# Mutating a nanobody against a bleomycin resistance protein

The target was a bleomycin resistance protein from Armatimonadota, possibly a single domain of it: MANSQPIQNVFPQLRITDWSRAHRFYVEGLGFQVDWIHRFAPDMPVFAQVSREGRALFLTEHAGDCQVGGAAYIVLDNLDAFYQEVCQRGVTQPEPPEETPWGRREMTLKDPDGNTLRFAAPLETQ

The starting nanobody, numbered sequentially along its chain: DVQLQASGGGSVQAGGSLRLSCVASQNILDFWYMGWYRQVPGSQRERVALIWQDRSKYAGSVEGRFTISRDNAKNSIYLQMNNLKPEDSAVYYCRAKTNDSYWGQGTQVTVSS

In silico complex, binder last:
């Protein structure tokens, strides 16, 4: 089976208010990578793509794009390993993953702007 | 914010019963699910029972002895604990879950042999 790079056709877009603070949370804390950053000019708001394990998000400082307090549901291949890594990085301290009553293993986090990230294990692996 | 008030703990002899109550400060239909957890000092907090919609789920160690229920009009959930054993002794916490996790203050249950 060929390991082609998947194309993500729908992107959660989350409002952030400070790129440095978001970078600390998403990159340093959660181990996302910065795929690209865009500014119209040096002092203008950031629009960026970050990703982990091929799951990409848009993070925007532009007030006209969306509001704070958004949400994203993200399936990761190994949720328990992700939890351990997040704890070792020491930027944020989430509650451990747990099984929901409907049988899905999940872990929730809130970023500094009140956006909620809901991480889940794959249905068919657990 | 959301406040949960747990009560009903106490001391009983083995074989006895207790009923725990948890009152929420808002409409409990707004939560994804609620439940009861327990913790013995030095151990991890253990899930005991969950309730969501018209459904419930239990830890194997308490199934058949404990019953979780809710009263939506009183914004409350309950845990009826029958045939209590010394190993059921713990601090019991109620919890409500959305994107956030809300915990009540614990109520002590002590079961004497």
């Amino acid at each position: 089976m060929a390991n082609s790079q998947p194309i993500q056709n729908v992107f959660p877009q989350l409002r952030i208010t400070d790129w440095s603070r978001a970078h600390r949370f998403y990159v340093e804390g959660l181990g996302f990578q910065v795929d690209w950053i865009h500014r119209f000019a040096p002092d203008m708001p950031v629009f960026a793509q970050v990703s982990r394990e091929g799951r990409a998000l848009f993070l925007t400082e532009h007030a006209g794009d969306c509001q704070v307090g958004g949400a994203a549901y993200i399936v990761l291949d190994n949720l328990d390993a992700f939890y351990q890594e997040v704890c070792q990085r020491g930027v944020t301290q989430p509650e451990p993953p747990e099984e929901t009553p409907w049988g899905r293993r999940e872990m929730t986090l809130k970023d500094p702007d009140g956006n909620t990230l809901r991480f889940a294990a794959p249905l068919e692996t657990q | 914010d959301v406040q949960l008030q747990a009560s009903g703990g106490g001391s009983v002899q083995a074989g006895g019963s207790l009923r725990l109550s948890c009152v929420a400060s808002q409409n409990i239909l707004d939560f994804w699910y609620m439940g009861w957890y327990r913790q013995v000092p030095g151990s991890q907090r253990e899930r005991v029972a969950l309730i969501w919609q018209d459904r419930s789920k239990y830890a194997g160690s308490v199934e058949g002895r404990f019953t979780i229920s809710r009263d939506n009009a009183k914004n409350s959930i309950y845990l009826q604990m029958n045939n209590l054993k010394p190993e059921d002794s713990a601090v019991y916490y109620c919890r409500a879950k959305t994107n956030d996790s809300y915990w009540g203050q614990g109520t002590q249950v002590t079961v004497s042999s």

Every structure described here, and every gain, loss or lack of change in binding, was estimated by computation rather than measured.

## Design 1: W52->S and N99->A

W52->S in CDR2 and N99->A in CDR3 were together predicted to boost binding. The small serine still touched the target's loop residue P101. Alanine lost the backbone hydrogen bond to target T108 but lay against K110 as well as T116. Binder R55 also reached target W102, suggesting that smaller side chains let the surfaces settle together differently. This design became the current lead.

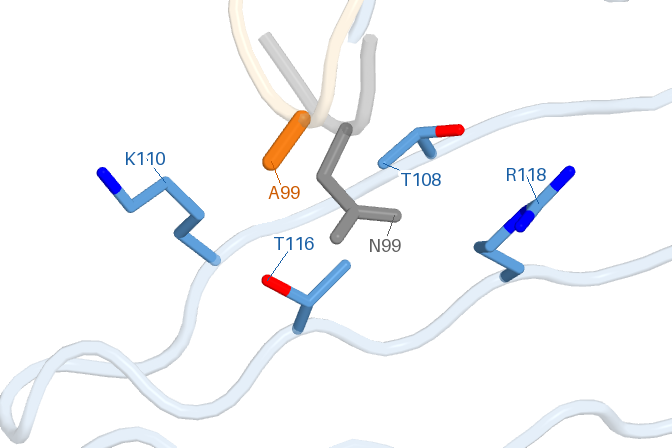
N99->A beside target T108, K110, T116 and R118, with the old side chain gray, the new one orange and target residues blue. The close-ups each come from a single predicted structure, whose polar contacts are dashed; the text counts only contacts that most of the models share.

## Design 2: Y33->S and S101->R

Combining Y33->S in CDR1 with S101->R in CDR3 was predicted to diminish binding sharply. In the current lead, Y33 hydrogen-bonded to target E98 and rested against T100, P101 and W102, while binder S101 hydrogen-bonded to target E95. The variant could not be placed reliably on the target, so its contacts were unknown, though losing the well-connected tyrosine was a plausible cause.

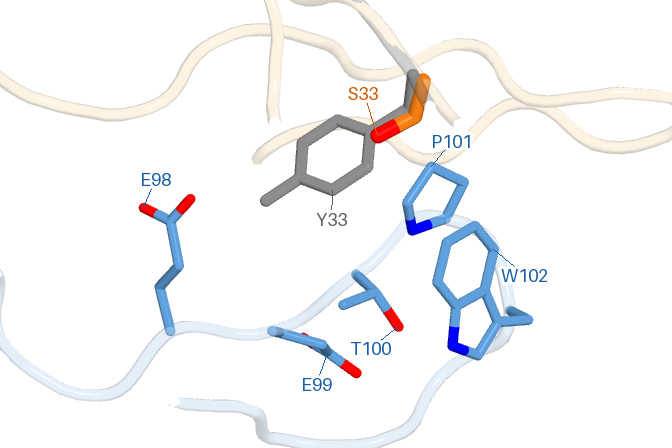
Y33->S near target E98, E99, T100, P101 and W102, with the variant laid onto the earlier design's pose.

## Design 3: A99->I and D100->Y

The CDR3 mutations A99->I and D100->Y were predicted to be highly damaging. Isoleucine extended alanine's contacts to target T108 and L109. Tyrosine hydrogen-bonded to target K110, but could not replace aspartate's salt bridge with that lysine. The extra contact area apparently did not make up for the lost charge pair.

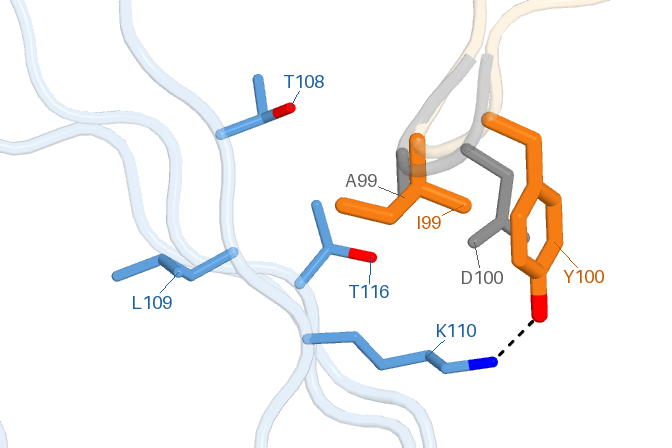
A99->I and D100->Y with target T108, L109, K110 and T116.

## Design 4: S52->R and R95->Y

With S52->R in CDR2 and R95->Y in CDR3, binding was predicted to diminish greatly. Binder R95 had formed salt bridges with two target glutamates, E95 and E98, whereas tyrosine offered only a hydrogen bond to E98. The new arginine at 52 touched target W102 instead of P101. Removing a positive charge from between two acids was the likelier liability.

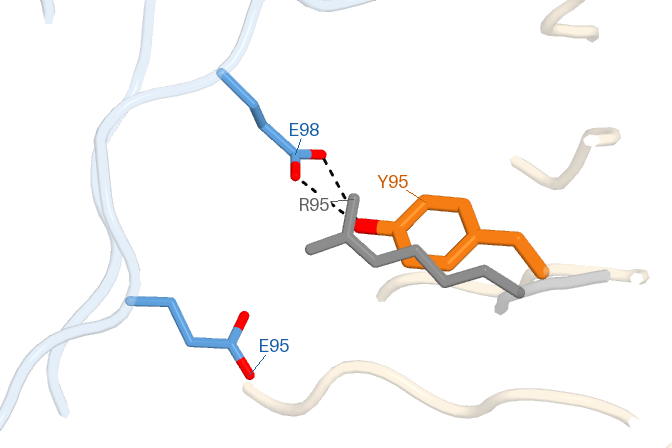
R95->Y beside target E95 and E98.

## Design 5: L50->Q and S52->Y

L50->Q and S52->Y, both in CDR2, were predicted to be damaging. Glutamine traded leucine's contact with target T100 for a hydrogen bond to the backbone of target E99. Tyrosine touched both P101 and W102 of the target, but binder R55 lost W102 and binder R47 lost its salt bridge to E99. The larger ring may have displaced useful neighbors.

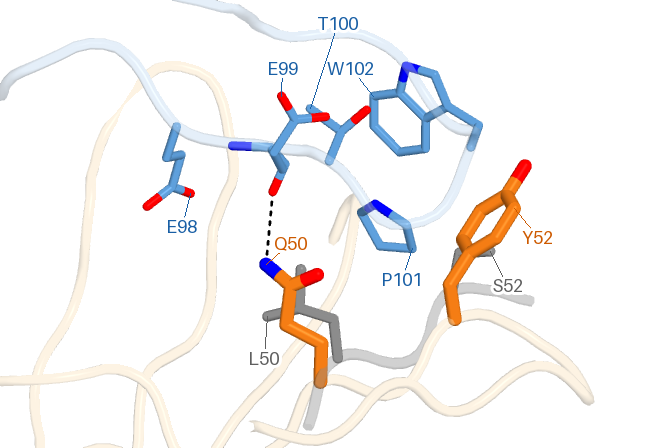
L50->Q and S52->Y with target E98, E99, T100, P101 and W102.

## Design 6: W32->L and I51->P

A large drop in binding was predicted for W32->L in CDR1 with I51->P in CDR2. Tryptophan had lain against the target's strand residues T108 and R118, which the shorter leucine only grazed. Position 51 had little target contact before or after, but proline lacks a backbone NH and could have disturbed the nanobody's own structure.

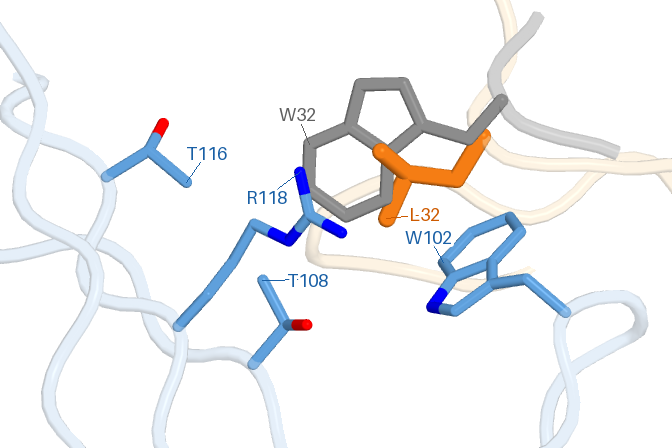
W32->L near target W102, T108, T116 and R118.

## Design 7: S52->W and A99->F

Restoring the CDR2 tryptophan with S52->W, alongside A99->F in CDR3, was predicted to diminish binding. Tryptophan touched target P101, as serine already did. Phenylalanine exchanged target K110 for R118 and made a backbone hydrogen bond to T108. Binder Y33 and L50 both lost target T100, hinting that the added bulk altered the fit.

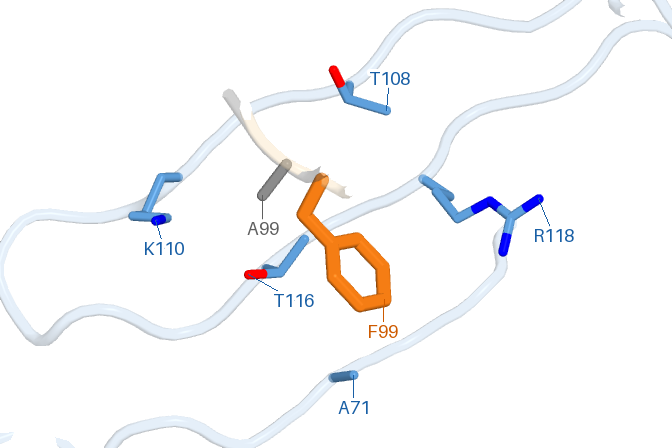
A99->F among target A71, T108, K110, T116 and R118.

## Design 8: S52->I and R55->K

The CDR2 pair S52->I and R55->K was predicted to be severely damaging. Isoleucine added a contact with target W102, but lysine held no stable contact where arginine had touched both P101 and W102. Binder L50 and K57 also lost contacts with target T100 and E99, respectively, so CDR2 as a whole seemed less well seated.

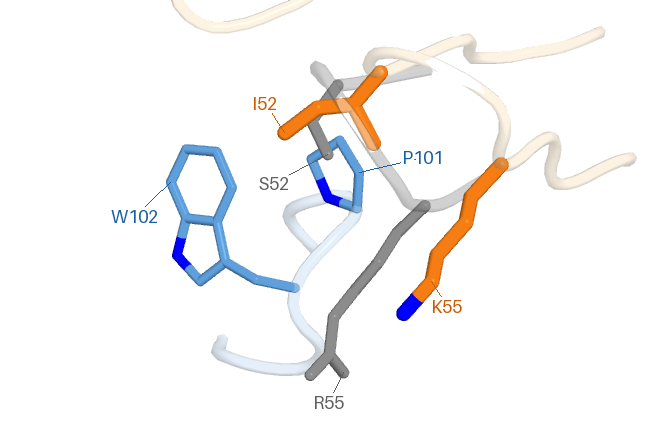
S52->I and R55->K beside target P101 and W102.

## Design 9: Y33->F and S52->Q

Binding was predicted to diminish with Y33->F in CDR1 and S52->Q in CDR2. Phenylalanine stayed against target P101 and W102 but lost T100 and, lacking a hydroxyl, the hydrogen bond to E98. Glutamine reached target W102 in addition to P101, which apparently did not compensate.

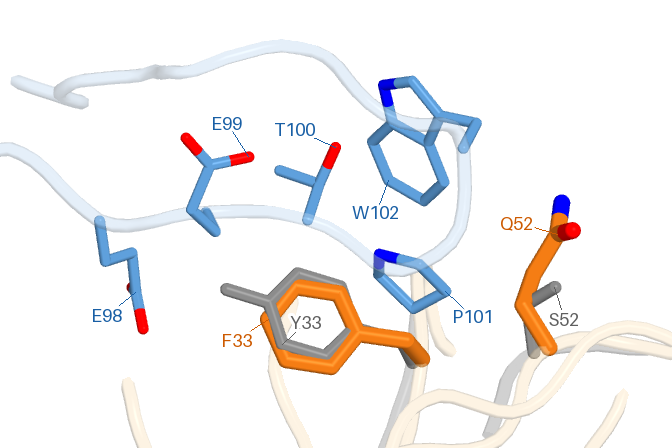
Y33->F and S52->Q with target E98, E99, T100, P101 and W102.

## Design 10: W32->N and A99->E

W32->N in CDR1 and A99->E in CDR3 were predicted to be damaging. Asparagine left target T108 and merely brushed W102 and R118. The new glutamate kept alanine's contacts with target K110 and T116, but formed no salt bridge with the lysine. The binder thus lost a broad aromatic surface without gaining a charge pair.

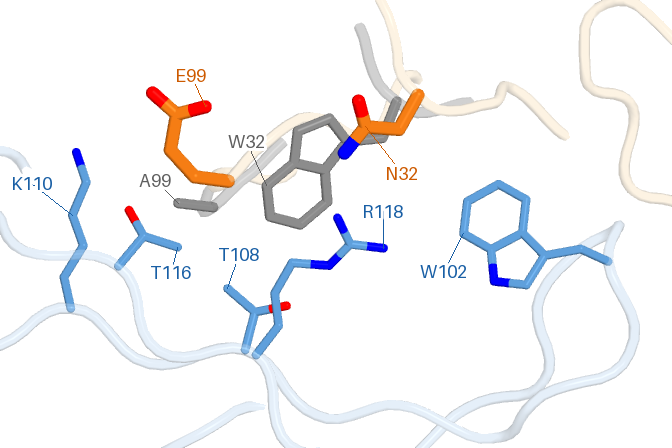
A99->E and W32->N with target W102, T108, K110, T116 and R118.

## Design 11: R55->K and K57->I

Together, R55->K and K57->I in CDR2 were predicted to be advantageous. Lysine at 55 kept target P101 but released W102. Isoleucine gave up the salt bridge to target E99 and lay along E99, T100 and P101, where a branched nonpolar side chain may fit better than a flexible charged one. R55->K had also appeared in the unfavorable design 8, so its own contribution was unclear. This design became the current lead, carrying forward both mutations and those of design 1.

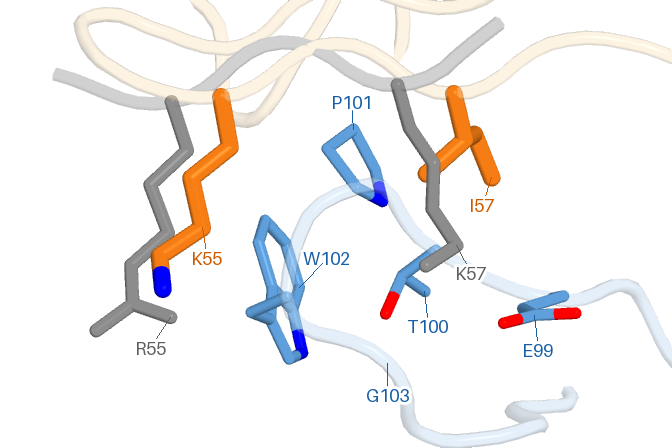
K57->I and R55->K with target E99, T100, P101, W102 and G103.

## Design 12: K55->R and I57->E

K55->R and I57->E in CDR2 were predicted to diminish binding substantially. The restored arginine hydrogen-bonded to the backbone of target P101. Glutamate, however, lost isoleucine's contact with target E99 and only skimmed T100 and P101, perhaps repelled by this acidic strand. The binder's framework residue Y37 also lost its hydrogen bond to target E98.

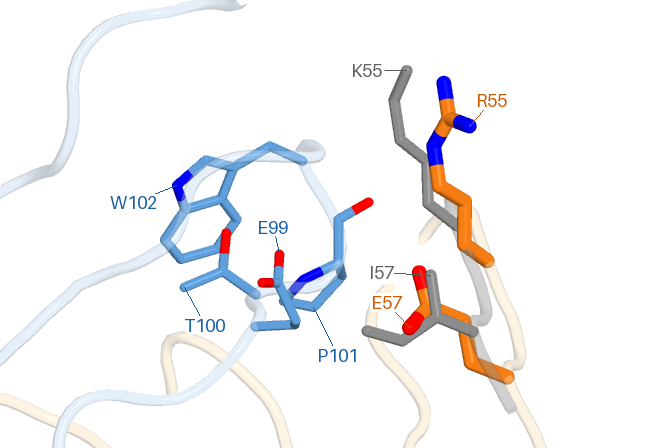
I57->E and K55->R near target E99, T100, P101 and W102.

## Design 13: L50->E and I57->R

Introducing L50->E and I57->R into CDR2 was predicted to be very damaging. Arginine formed a salt bridge with target E99 and a hydrogen bond to the backbone of T100. Glutamate loosened leucine's contact with target P101 and brought a negative charge near the acidic strand, possibly outweighing those gains. Binder Y37 and K55 lost their target contacts too.

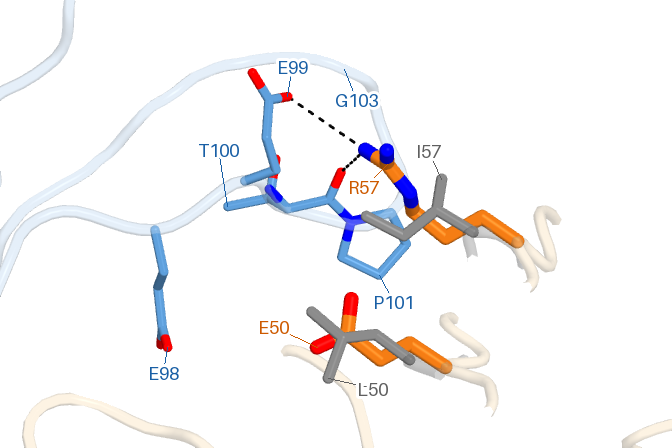
I57->R and L50->E with target E98, E99, T100, P101 and G103.

## Design 14: Y33->F and S101->E

Y33->F in CDR1 with S101->E in CDR3 was predicted to diminish binding. Phenylalanine gained target T100 but again could not hydrogen-bond to E98. Glutamate replaced serine's hydrogen bond to target E95 with a close approach of like charges, and binder R95 lost its salt bridge there. Both mutations probably weakened the polar network around the two glutamates.

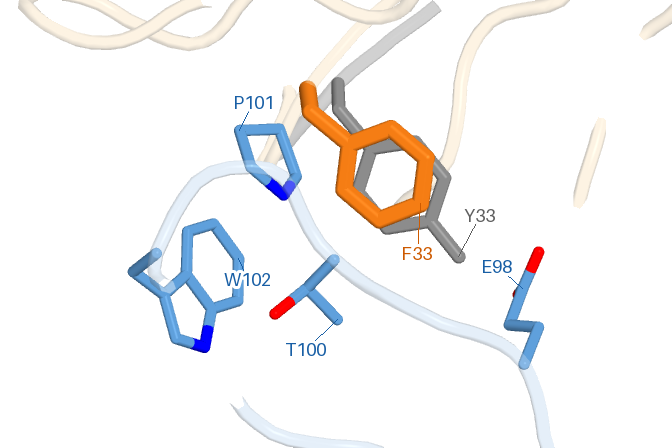
Y33->F beside target E98, T100, P101 and W102.

## Design 15: L50->G and I57->L

The CDR2 mutations L50->G and I57->L were predicted to be tolerated, leaving binding about the same. Leucine at 57 preserved isoleucine's contacts with target E99, T100 and P101. Glycine had little contact with P101, while binder Y37 gained a close contact with target E98. A side chain at 50 thus seemed dispensable in this setting. The current lead was retained.

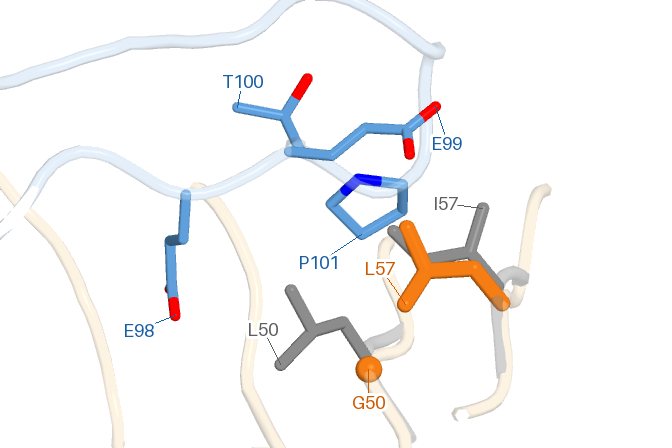
I57->L and L50->G with target E98, E99, T100 and P101.

## Design 16: R95->Y and S101->W

For R95->Y and S101->W in CDR3, the prediction was a steep loss of binding. Tyrosine touched and hydrogen-bonded to target E98, but both of arginine's salt bridges were gone. Tryptophan lay against target E95 and T108 without serine's hydrogen bond. Aromatic bulk appeared to be a poor substitute for polar partners at this acidic patch.

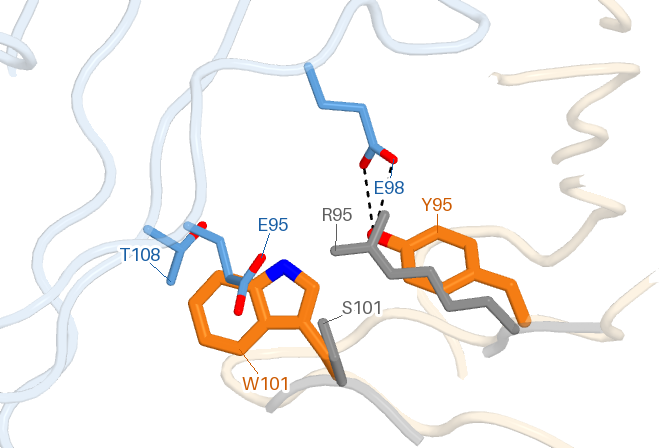
R95->Y and S101->W near target E95, E98 and T108.

## Design 17: Y33->S and R95->K

Pairing Y33->S in CDR1 with R95->K in CDR3 was predicted to be strongly damaging. Serine retained target P101 but lost W102 and the hydrogen bond to E98. Lysine kept the positive charge yet paired only with target E98, whereas arginine's broad guanidinium group had also engaged E95. Either loss could have contributed.

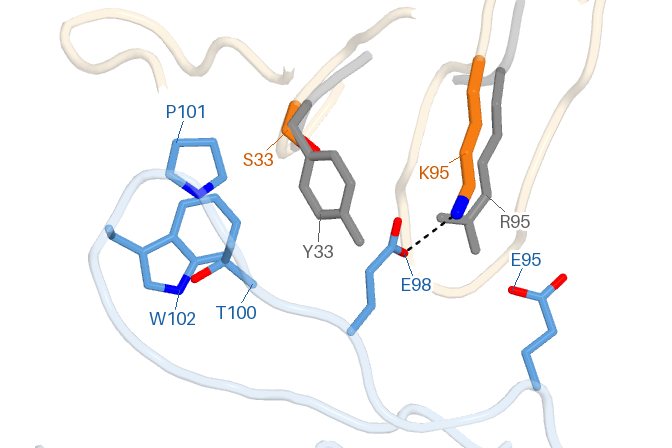
Y33->S and R95->K with target E95, E98, T100, P101 and W102.

## Design 18: Y33->R and D100->L

Y33->R in CDR1 and D100->L in CDR3 were predicted to diminish binding drastically. Arginine formed a salt bridge with target E98 and hydrogen-bonded to the backbone of E99, but lost tyrosine's contacts with P101 and W102. Leucine touched target K110 without pairing with its charge. The whole nanobody shifted, moving its W32 from target T108 and R118 to T100, P101 and W102, which suggested that the replaced residues had helped fix its position.

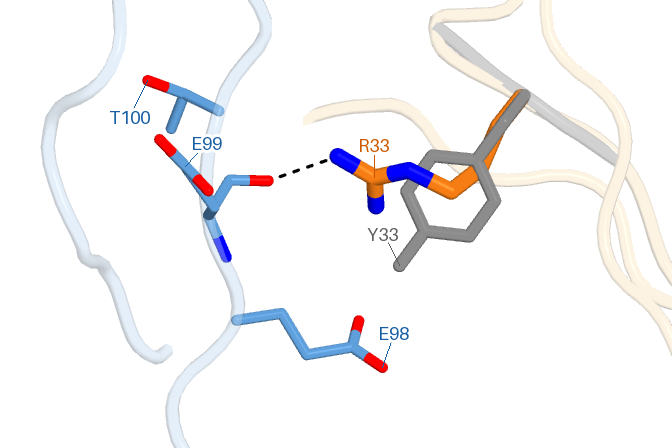
Y33->R near target E98, E99 and T100, with the old binder laid onto the new pose.

## What the predictions favor

The best design overall was design 11, carrying W52->S, R55->K, K57->I and N99->A. It was predicted to bind far better than the starting nanobody, with moderate confidence in the modelled interface.

Its sequence: DVQLQASGGGSVQAGGSLRLSCVASQNILDFWYMGWYRQVPGSQRERVALISQDKSIYAGSVEGRFTISRDNAKNSIYLQMNNLKPEDSAVYYCRAKTADSYWGQGTQVTVSS

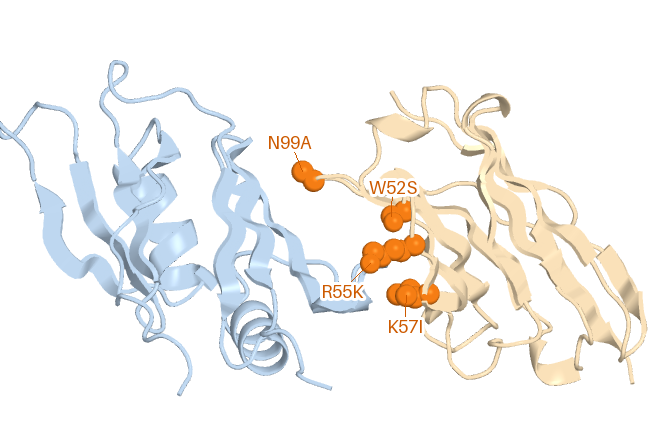
The whole final complex, with the target pale blue, the binder pale orange and side chains that differ from the start as orange spheres.

Because mutations came in pairs, preferences at single positions remain inferences. The predictions favored polar partners for the target's E95 and E98: binder R95 bridging both, S101 hydrogen-bonding to E95, and the hydroxyls of Y33 and Y37 meeting E98. They also favored binder D100 opposite target K110, and the broad ring of binder W32 against target T108 and R118.

Along target E99 to W102, the preferred binder surface combined the ring of Y33, a small serine at 52 and isoleucine or leucine at 57, with lysine at 55 acceptable in that setting. Binder position 50 accommodated leucine or glycine, and a small alanine at 99 suited target K110 and T116.

The predictions argued against acidic side chains at binder positions 50, 57 and 101, added bulk at 52 and 99, proline at 51, and replacing W32, Y33, R95 or D100. Extra contacts did not rescue any design that gave up the salt bridges of binder R95 or D100.